# Exploring a nanobody interface with molybdenum cofactor biosynthesis protein B

The surface this nanobody covers is mostly helical. One side offers isoleucine and tyrosine side chains next to an accessible stretch of backbone, while the other offers a histidine among charged residues. It belongs to molybdenum cofactor biosynthesis protein B from Candidatus Bipolaricaulota. All structures and binding effects here are computed, and none is measured.

Target sequence: MTEHSGAEHTVKSVVCWIITVSDTRDESTDTSGKLIRERLESAGHRVALYRIIKNDPAQITEMVEQLKTDTHVQVVIFHGGTGISRKDQTARTLKKLYDEELDGFGELFRMLSYHEIGPYALLSRASAGIISKKLVFSLPGSEHAVRLALEKLILPVLGHAVRQL

Starting nanobody: EVKLVESGGGLVQPGGSLRLSCAASGSDFTFLTMGWYRQTPGKQRDLVADITLGGTTYYGDSVKGRFTISRDNTKNTVYLQMNSLKPEDTAVYYCYGLSDGDEDYWGQGTQVTVSS

Modelled complex:
């Protein structure tokens, strides 16, 4: 049975988590986390959880186990820990945990990022994927990267993408 | 080892101008983004303006049209020209840099006070 699509193209509120991955930030210095919350809420979405965790595979995995069991969250945005250094654990950890990766997200993100930072975009390992029917994004931690991803990629498609899951 | 050193803060009357400067001391790595944030007591730091290595700028809504950010990539230095200052601009202003190793750097902050 299919629902009538015309009535469901109104913007729906999506339940989101924001997970900041940083060894150094706290709530007062996490300006990127504030930006993500503001943009999601401005678009009519609900931020049900905001948390700062360390750049530590065990803590990242624990958040994934929590999102798998939560019955309300639909979208989880990790930001930070996506570089190539050994300390950067988010990309490495999440890539092992996606049920299905959305390869196009990383491709488009790096293409757009190239226009702002040139070849340094190569070193940014932004990604997205599906875990337990929930949409998970992994972004770099800077405000420019977060603004780019949210405004150009995530927010325009978020409601539609969540409905496909 | 690497430090961001701010200068140019101080007391100014409403309608006046200040120019903030921030230079990196230490190693010769490249900042992908440099900028300025400000913080008033009891609030989180807010973006004032930033500028990428490629020259893309962003301004907070409350300062757009009054403040101008620029950078000198050869000196790892960022500048903020603040015109038409208002009492609401009173804050501690922090220099910010994002390294090419994706690490955040913050200055110690400089006070800007706009008061008659």
């Amino acid at each position: 049975m299919t629902e009538h699509s015309g009535a469901e193209h109104t913007v729906k509120s999506v339940v989101c988590w924001i997970i900041t991955v940083s060894d150094t930030r706290d709530e007062s210095t996490d300006t990127s986390g504030k930006l993500i919350r503001e943009r999601l809420e401005s678009a009519g979405h609900r931020v049900a959880l905001y948390r700062i965790i360390k750049n530590d595979p065990a803590q990242i995995t624990e958040m994934v186990e929590q999102l798998k069991t939560d019955t309300h969250v639909q979208v989880v945005i990790f930001h930070g820990g996506t570089g190539i250094s050994r300390k950067d654990q988010t990309a490495r950890t999440l890539k092992k945990l996606y049920d299905e990766e959305l390869d196009g997200f990383g491709e488009l993100f790096r293409m757009l990022s190239y226009h702002e930072i040139g070849p340094y975009a190569l070193l940014s390992r932004a990604s997205a994927g599906i875990i337990s029917k929930k949409l998970v994004f992994s972004l770099p931690g800077s405000e420019h990267a977060v603004r780019l991803a949210l405004e150009k990629l995530i927010l325009p498609v978020l409601g539609h993408a969540v409905r496909q899951l | 080892e690497v430090k961001l050193v701010e200068s140019g803060g101080g007391l100014v009357q409403p309608g006046g101008s200040l120019r903030l400067s921030c230079a990196a001391s230490g190693s010769d790595f490249t900042f992908l983004t440099m900028g300025w944030y400000r913080q008033t007591p009891g609030k989180q730091r807010d973006l004032v303006a930033d500028i990428t290595l490629g020259g893309t700028t962003y301004y907070g809504d409350s300062v757009k049209g009054r403040f101008t950010i620029s950078r000198d990539n050869t000196k790892n230095t960022v500048y903020l020209q603040m015109n038409s200052l208002k009492p609401e601009d009173t804050a501690v202003y922090y220099c910010y840099g994002l390294s090419d190793g994706d690490e955040d750097y913050w200055g110690q902050g400089t006070q800007v006070t706009v008061s008659s």

Numbering is sequential along each chain and follows no antibody scheme. The 116-residue binder starts out using its three binding loops, CDR1 to CDR3, and part of its framework. Each candidate is made from, and compared with, the working design, meaning the best one so far.

## Candidate 1: G to R at position 54

Binder G54, in CDR2, makes a backbone-to-backbone hydrogen bond with target E116. Carrying arginine there, the modelled complex appears more stable than the starting one, so R54 stays.

The bond survives, and the long side chain lies against target E116, I117 and G118, probably helping by covering surface that glycine cannot. Elsewhere, binder D50 gains a salt bridge with target R147, and binder L53 meets target I117.

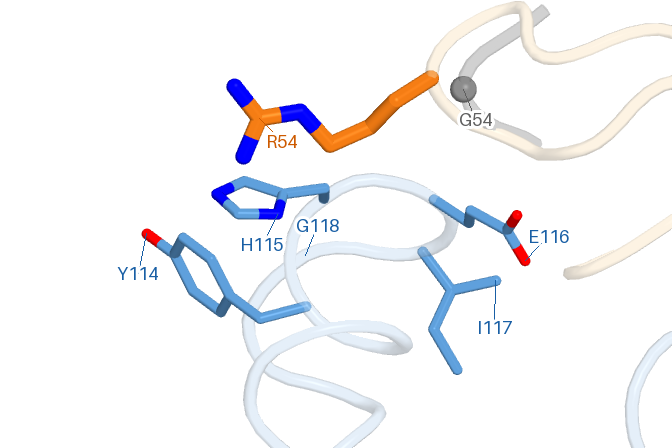
G to R at position 54, with the old side chain gray, the new one orange and target residues Y114 to G118 blue. Throughout, dashed lines are the polar contacts of just the one model drawn; the text counts only contacts that most of the models share.

## Candidate 2: F to I at position 31, T to I at position 33

In CDR1, binder F31 has no lasting target contact, and T33 only grazes target H144. With both isoleucines, the binder is predicted to bind about as tightly, and neither is kept.

Binder I31 stays uninvolved while I33 rests against target H144. However, binder T52 loses that histidine and R54 loses target I117, so the gains and losses may cancel.

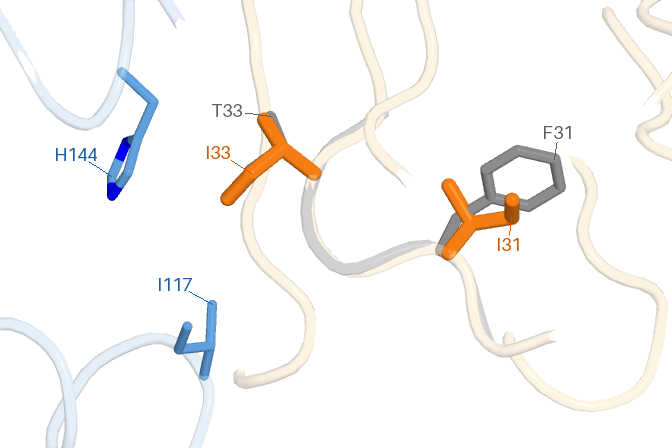
T to I at position 33 and F to I at position 31, with target I117 and H144.

## Candidate 3: T to S at position 52, D to V at position 104

Binder T52, in CDR2, hydrogen-bonds to the target E116 backbone and touches target E116 and H144. Binder D104, in CDR3, forms a salt bridge with target R25. The predicted verdict on this pair is a large setback, and it is dropped.

No reliable bound arrangement emerges, so there are no new contacts to read. Valine cannot keep the salt bridge, a plausible cost, although this pair alone cannot assign blame.

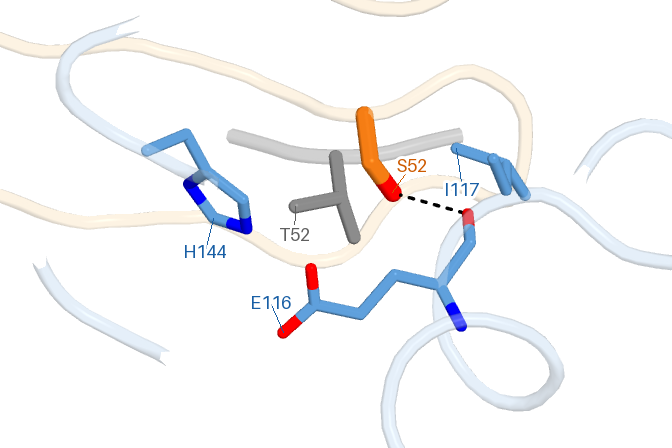
T to S at position 52, with target E116, I117 and H144.

## Candidate 4: T to D at position 52, R to P at position 54

Binder T52 and R54 both hydrogen-bond to the backbone of target E116. Upon these substitutions, the complex is expected to form less readily, so the working design stands.

The binder shifts, and both new residues merely brush target I117. Binder D102 finds new backbone bonds, but binder D46 loses its salt bridge to target K34. Proline has no backbone NH to donate, and aspartate brings negative charge toward a glutamate, so either could dislodge CDR2.

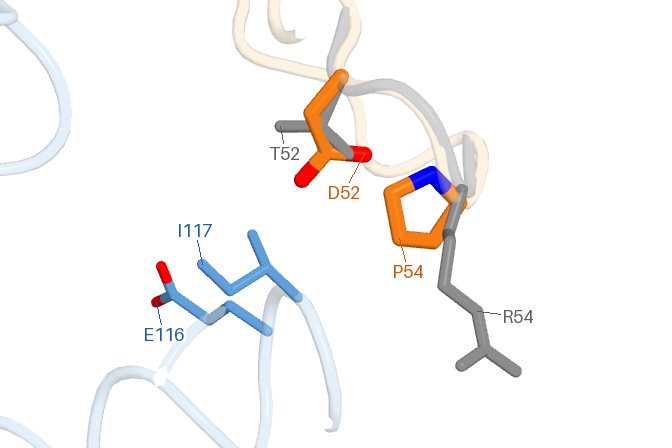
R to P at position 54 and T to D at position 52, with target E116 and I117 and the old binder overlaid on the new pose.

## Candidate 5: D to G at position 50, Y to G at position 58

In CDR2, binder D50 pairs with target R147, while Y58 leans on that arginine and hydrogen-bonds to target R39. Carrying two glycines, the complex is predicted to be far less stable, and both are discarded.

The binder cannot be placed with confidence. Lost side-chain contacts, a more flexible backbone or both could be responsible.

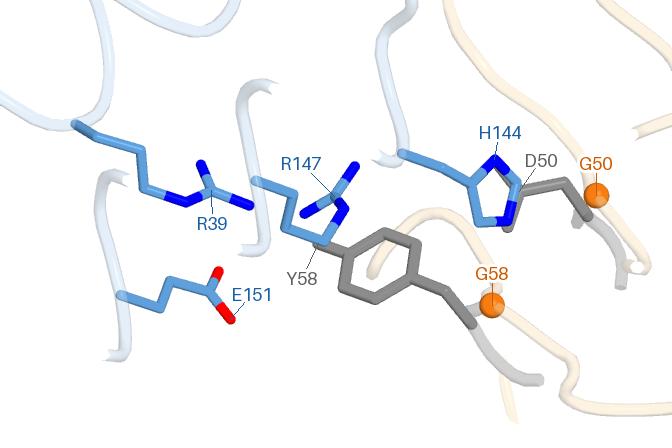
Y to G at position 58 and D to G at position 50, with target R39, H144, R147 and E151.

## Candidate 6: T to S at position 52, D to F at position 102

Binder T52 holds the target E116 backbone and touches target H144, while D102, in CDR3, has no steady partner. With serine and phenylalanine, the binder is predicted to bind more tightly, and both join the working design.

Binder S52 gives up the histidine contact but keeps the hydrogen bond. Binder F102 settles against target L123 and S124, and burying its ring is the likeliest gain. Since serine is tolerated here, valine at position 104 becomes the main suspect in candidate 3.

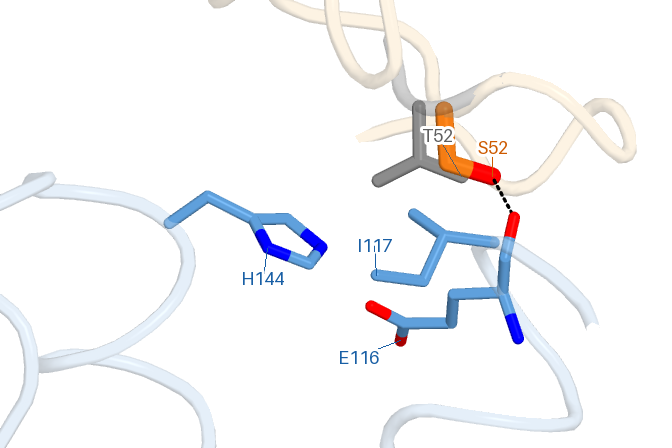
T to S at position 52, shown beside target E116, I117 and H144.

## Candidate 7: S to G at position 52, D to E at position 100

Binder S52 bonds to the target E116 backbone, and D100, in CDR3, sits against target Y120. In summary, the computed result is a large setback, and neither substitution is retained.

Binder E100 adds a hydrogen bond to target Y120, but G52 hardly reaches target E116. Losing the serine hydroxyl and loosening the loop is the more likely explanation.

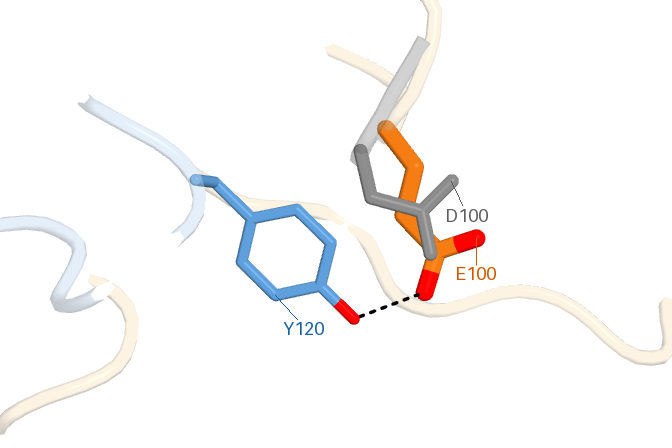
D to E at position 100, with target Y120.

## Candidate 8: T to I at position 33, T to V at position 56

Binder T33 skims target H144, and T56, in CDR2, contacts target E116. Upon replacing both threonines, the complex is predicted to form more readily, so both substitutions carry forward.

Binder I33 spans target I117 and H144, and V56 covers target H115 and E116, although binder Y37 loses target T31. Broader nonpolar packing probably helps. The neutral result of candidate 2 hints that valine matters, but that candidate differs in other ways too.

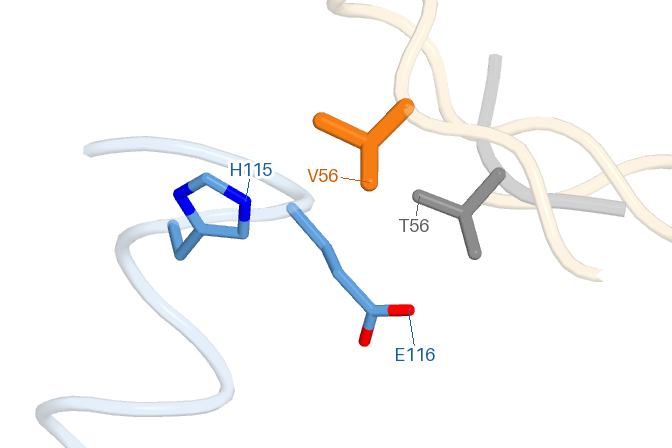
T to V at position 56, with target H115 and E116.

## Candidate 9: G to F at position 101

Binder G101, in CDR3, makes no consistent target contact. Carrying phenylalanine, the modelled complex appears about as stable as the working design, which keeps its glycine.

The ring finds no partner either, while binder R54 trades packing against target I117 for Y114. Hydrophobic bulk presumably adds little when it covers no target surface.

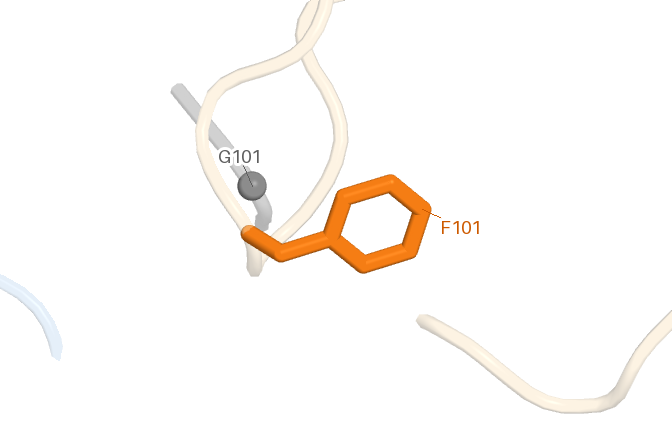
G to F at position 101, with no target residue near enough to draw.

## Candidate 10: L to K at position 32, R to K at position 54

Binder L32, in CDR1, lies against target I117 and Y120. Binder R54 now hydrogen-bonds to the target Y114 backbone and covers target E116 to G118. With two lysines, the binder is expected to bind far less tightly, and the pair is rejected.

Binder K32 keeps the same neighbours, K54 retains only target E116, and binder D100 loses target Y120. Putting charge on a hydrophobic patch and losing arginine's contacts could both hurt.

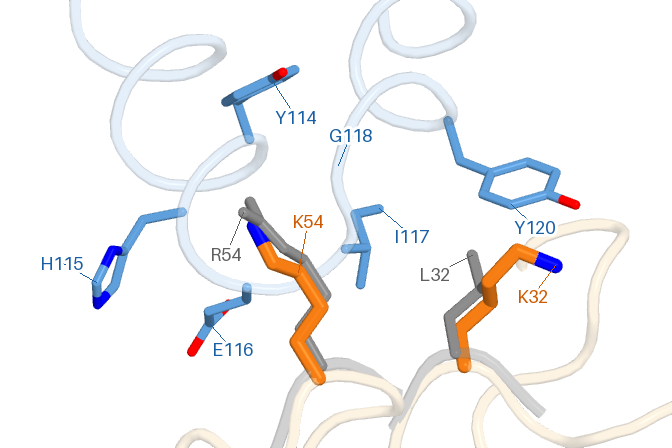
R to K at position 54 and L to K at position 32, with target Y114 to G118 and Y120.

## Candidate 11: I to Y at position 33, D to E at position 50

Binder I33 touches target I117 and H144, while D50 now sits near the like charge of target E116. The prediction for this pair amounts to a setback, so nothing changes.

Binder Y33 keeps those contacts, and both it and binder Y58 gain hydrogen bonds to target E116. Binder E50 only grazes target H144 and R147. The contacts do not explain the decline.

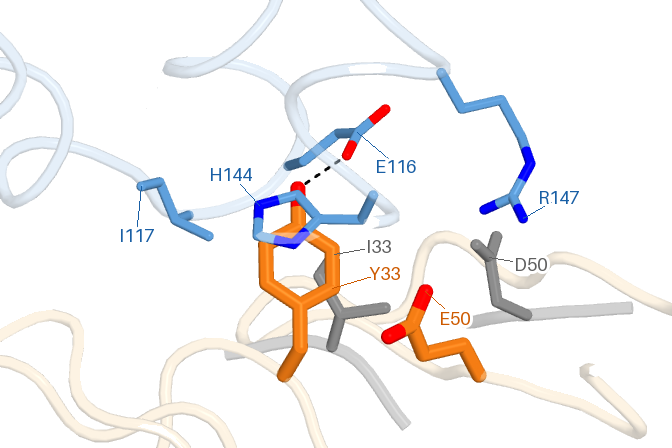
I to Y at position 33 and D to E at position 50, with target E116, I117, H144 and R147.

## Candidate 12: S to K at position 52, R to M at position 54

Binder S52 and R54 bond to the target backbone at E116 and Y114, respectively. Upon these substitutions, the modelled complex forms far less readily, and both are left behind.

Binder K52 touches target E116 and H144, while M54 covers target H115 to G118 and makes a backbone bond with E116. Both original hydrogen bonds are gone, and the new contacts apparently cannot compensate.

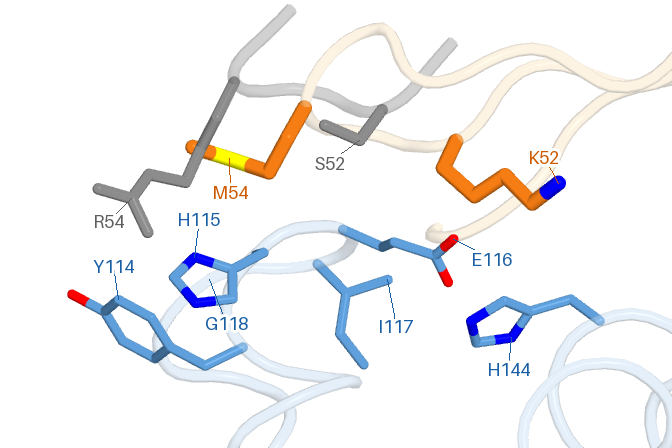
R to M at position 54 and S to K at position 52, with target Y114 to G118 and H144.

## Candidate 13: T to V at position 30

Binder T30, in CDR1, has no persistent target contact. Carrying valine, the complex is computed to be about as stable, so threonine stays.

Valine just brushes target Y120, probably burying too little surface to matter.

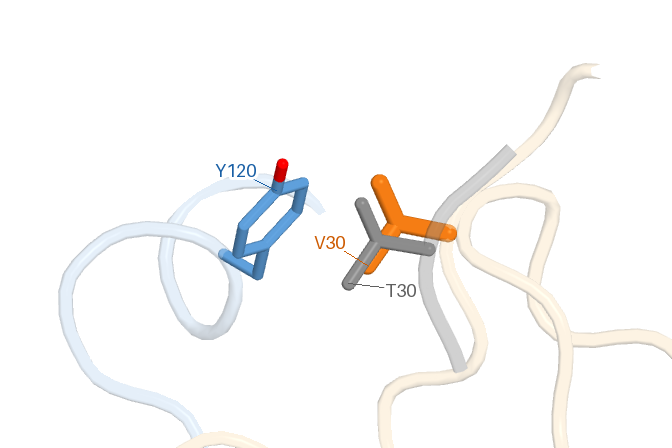
T to V at position 30, with target Y120.

## Candidate 14: D to E at position 100

Binder D100 rests on target Y120. With glutamate alone, the binder is predicted to bind about as tightly, and aspartate remains.

The hydrogen bond to target Y120 seen in candidate 7 returns without evident benefit, perhaps because water competes for it. This points to glycine at position 52 as that candidate's problem, although the working design has since changed.

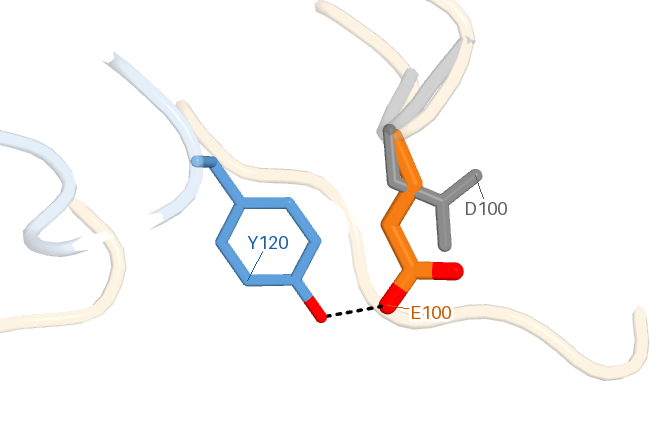
D to E at position 100, shown beside target Y120.

## Candidate 15: R to N at position 54, Y to R at position 58

Binder R54 engages target Y114 and E116 to G118, while Y58 by now has no steady target contact. Taken together, the substitutions are a predicted setback and are not adopted.

The binder repositions, with N54 meeting target Y120 and R58 scarcely touching target E116. Binder F102 gains contacts, but S52 loses its hydrogen bond, and binder L32 and I33 lose target I117 and H144, respectively. The shorter asparagine may fail to hold CDR2 in place, though the new arginine could contribute.

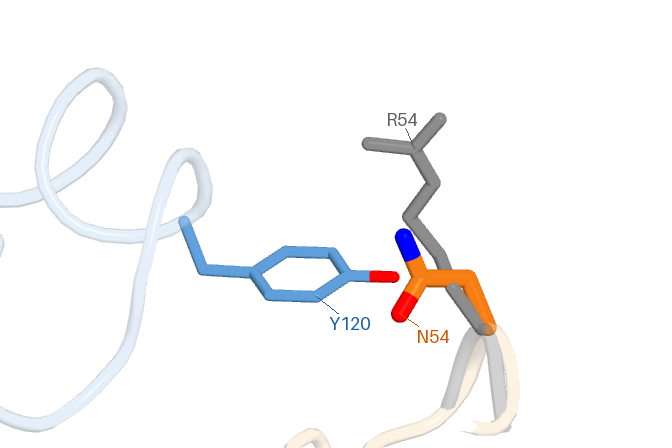
R to N at position 54, with target Y120 and the old binder overlaid on the new pose.

## The final design and what the target favors

The overall best is candidate 8, predicted to bind far better than the start. It carries T to I at position 33, T to S at position 52, G to R at position 54, T to V at position 56 and D to F at position 102.

Final sequence: EVKLVESGGGLVQPGGSLRLSCAASGSDFTFLIMGWYRQTPGKQRDLVADISLRGVTYYGDSVKGRFTISRDNTKNTVYLQMNSLKPEDTAVYYCYGLSDGFEDYWGQGTQVTVSS

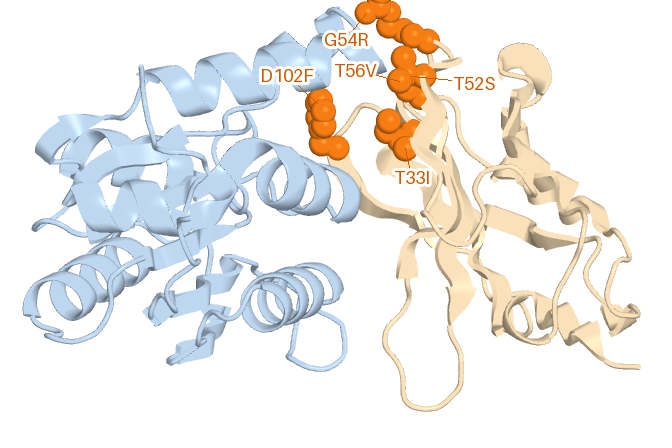
The whole final complex, with the target pale blue, the binder pale orange and side chains that differ from the start as orange spheres.

The predictions favor a CDR2 that grips target Y114 to G118, using a small hydroxyl side chain at binder position 52 and arginine at 54. Arginine is the only gain shown by a lone substitution. Every candidate replacing it fares worse, though each also carries a second change.

Around that grip, they favor nonpolar side chains: binder L32, I33 and F102 over target I117, Y120, L123 and H144, and binder V56 beside target H115 and E116. Binder Y37, L47, Y96, D104 and W106 cover the neighbouring patch at target S142, E143, H144 and R147. Binder D104 looks worth keeping, even though its early salt bridge gives way to a bond with the target E143 backbone.

The predictions argue against removing the hydroxyl at binder position 52, stripping 50 and 58 to glycine together, pairing tyrosine at 33 with glutamate at 50 and, less certainly, placing charge at 32. Nonpolar substitutions that scarcely reach the target, as at positions 30 and 101, bring no predicted gain.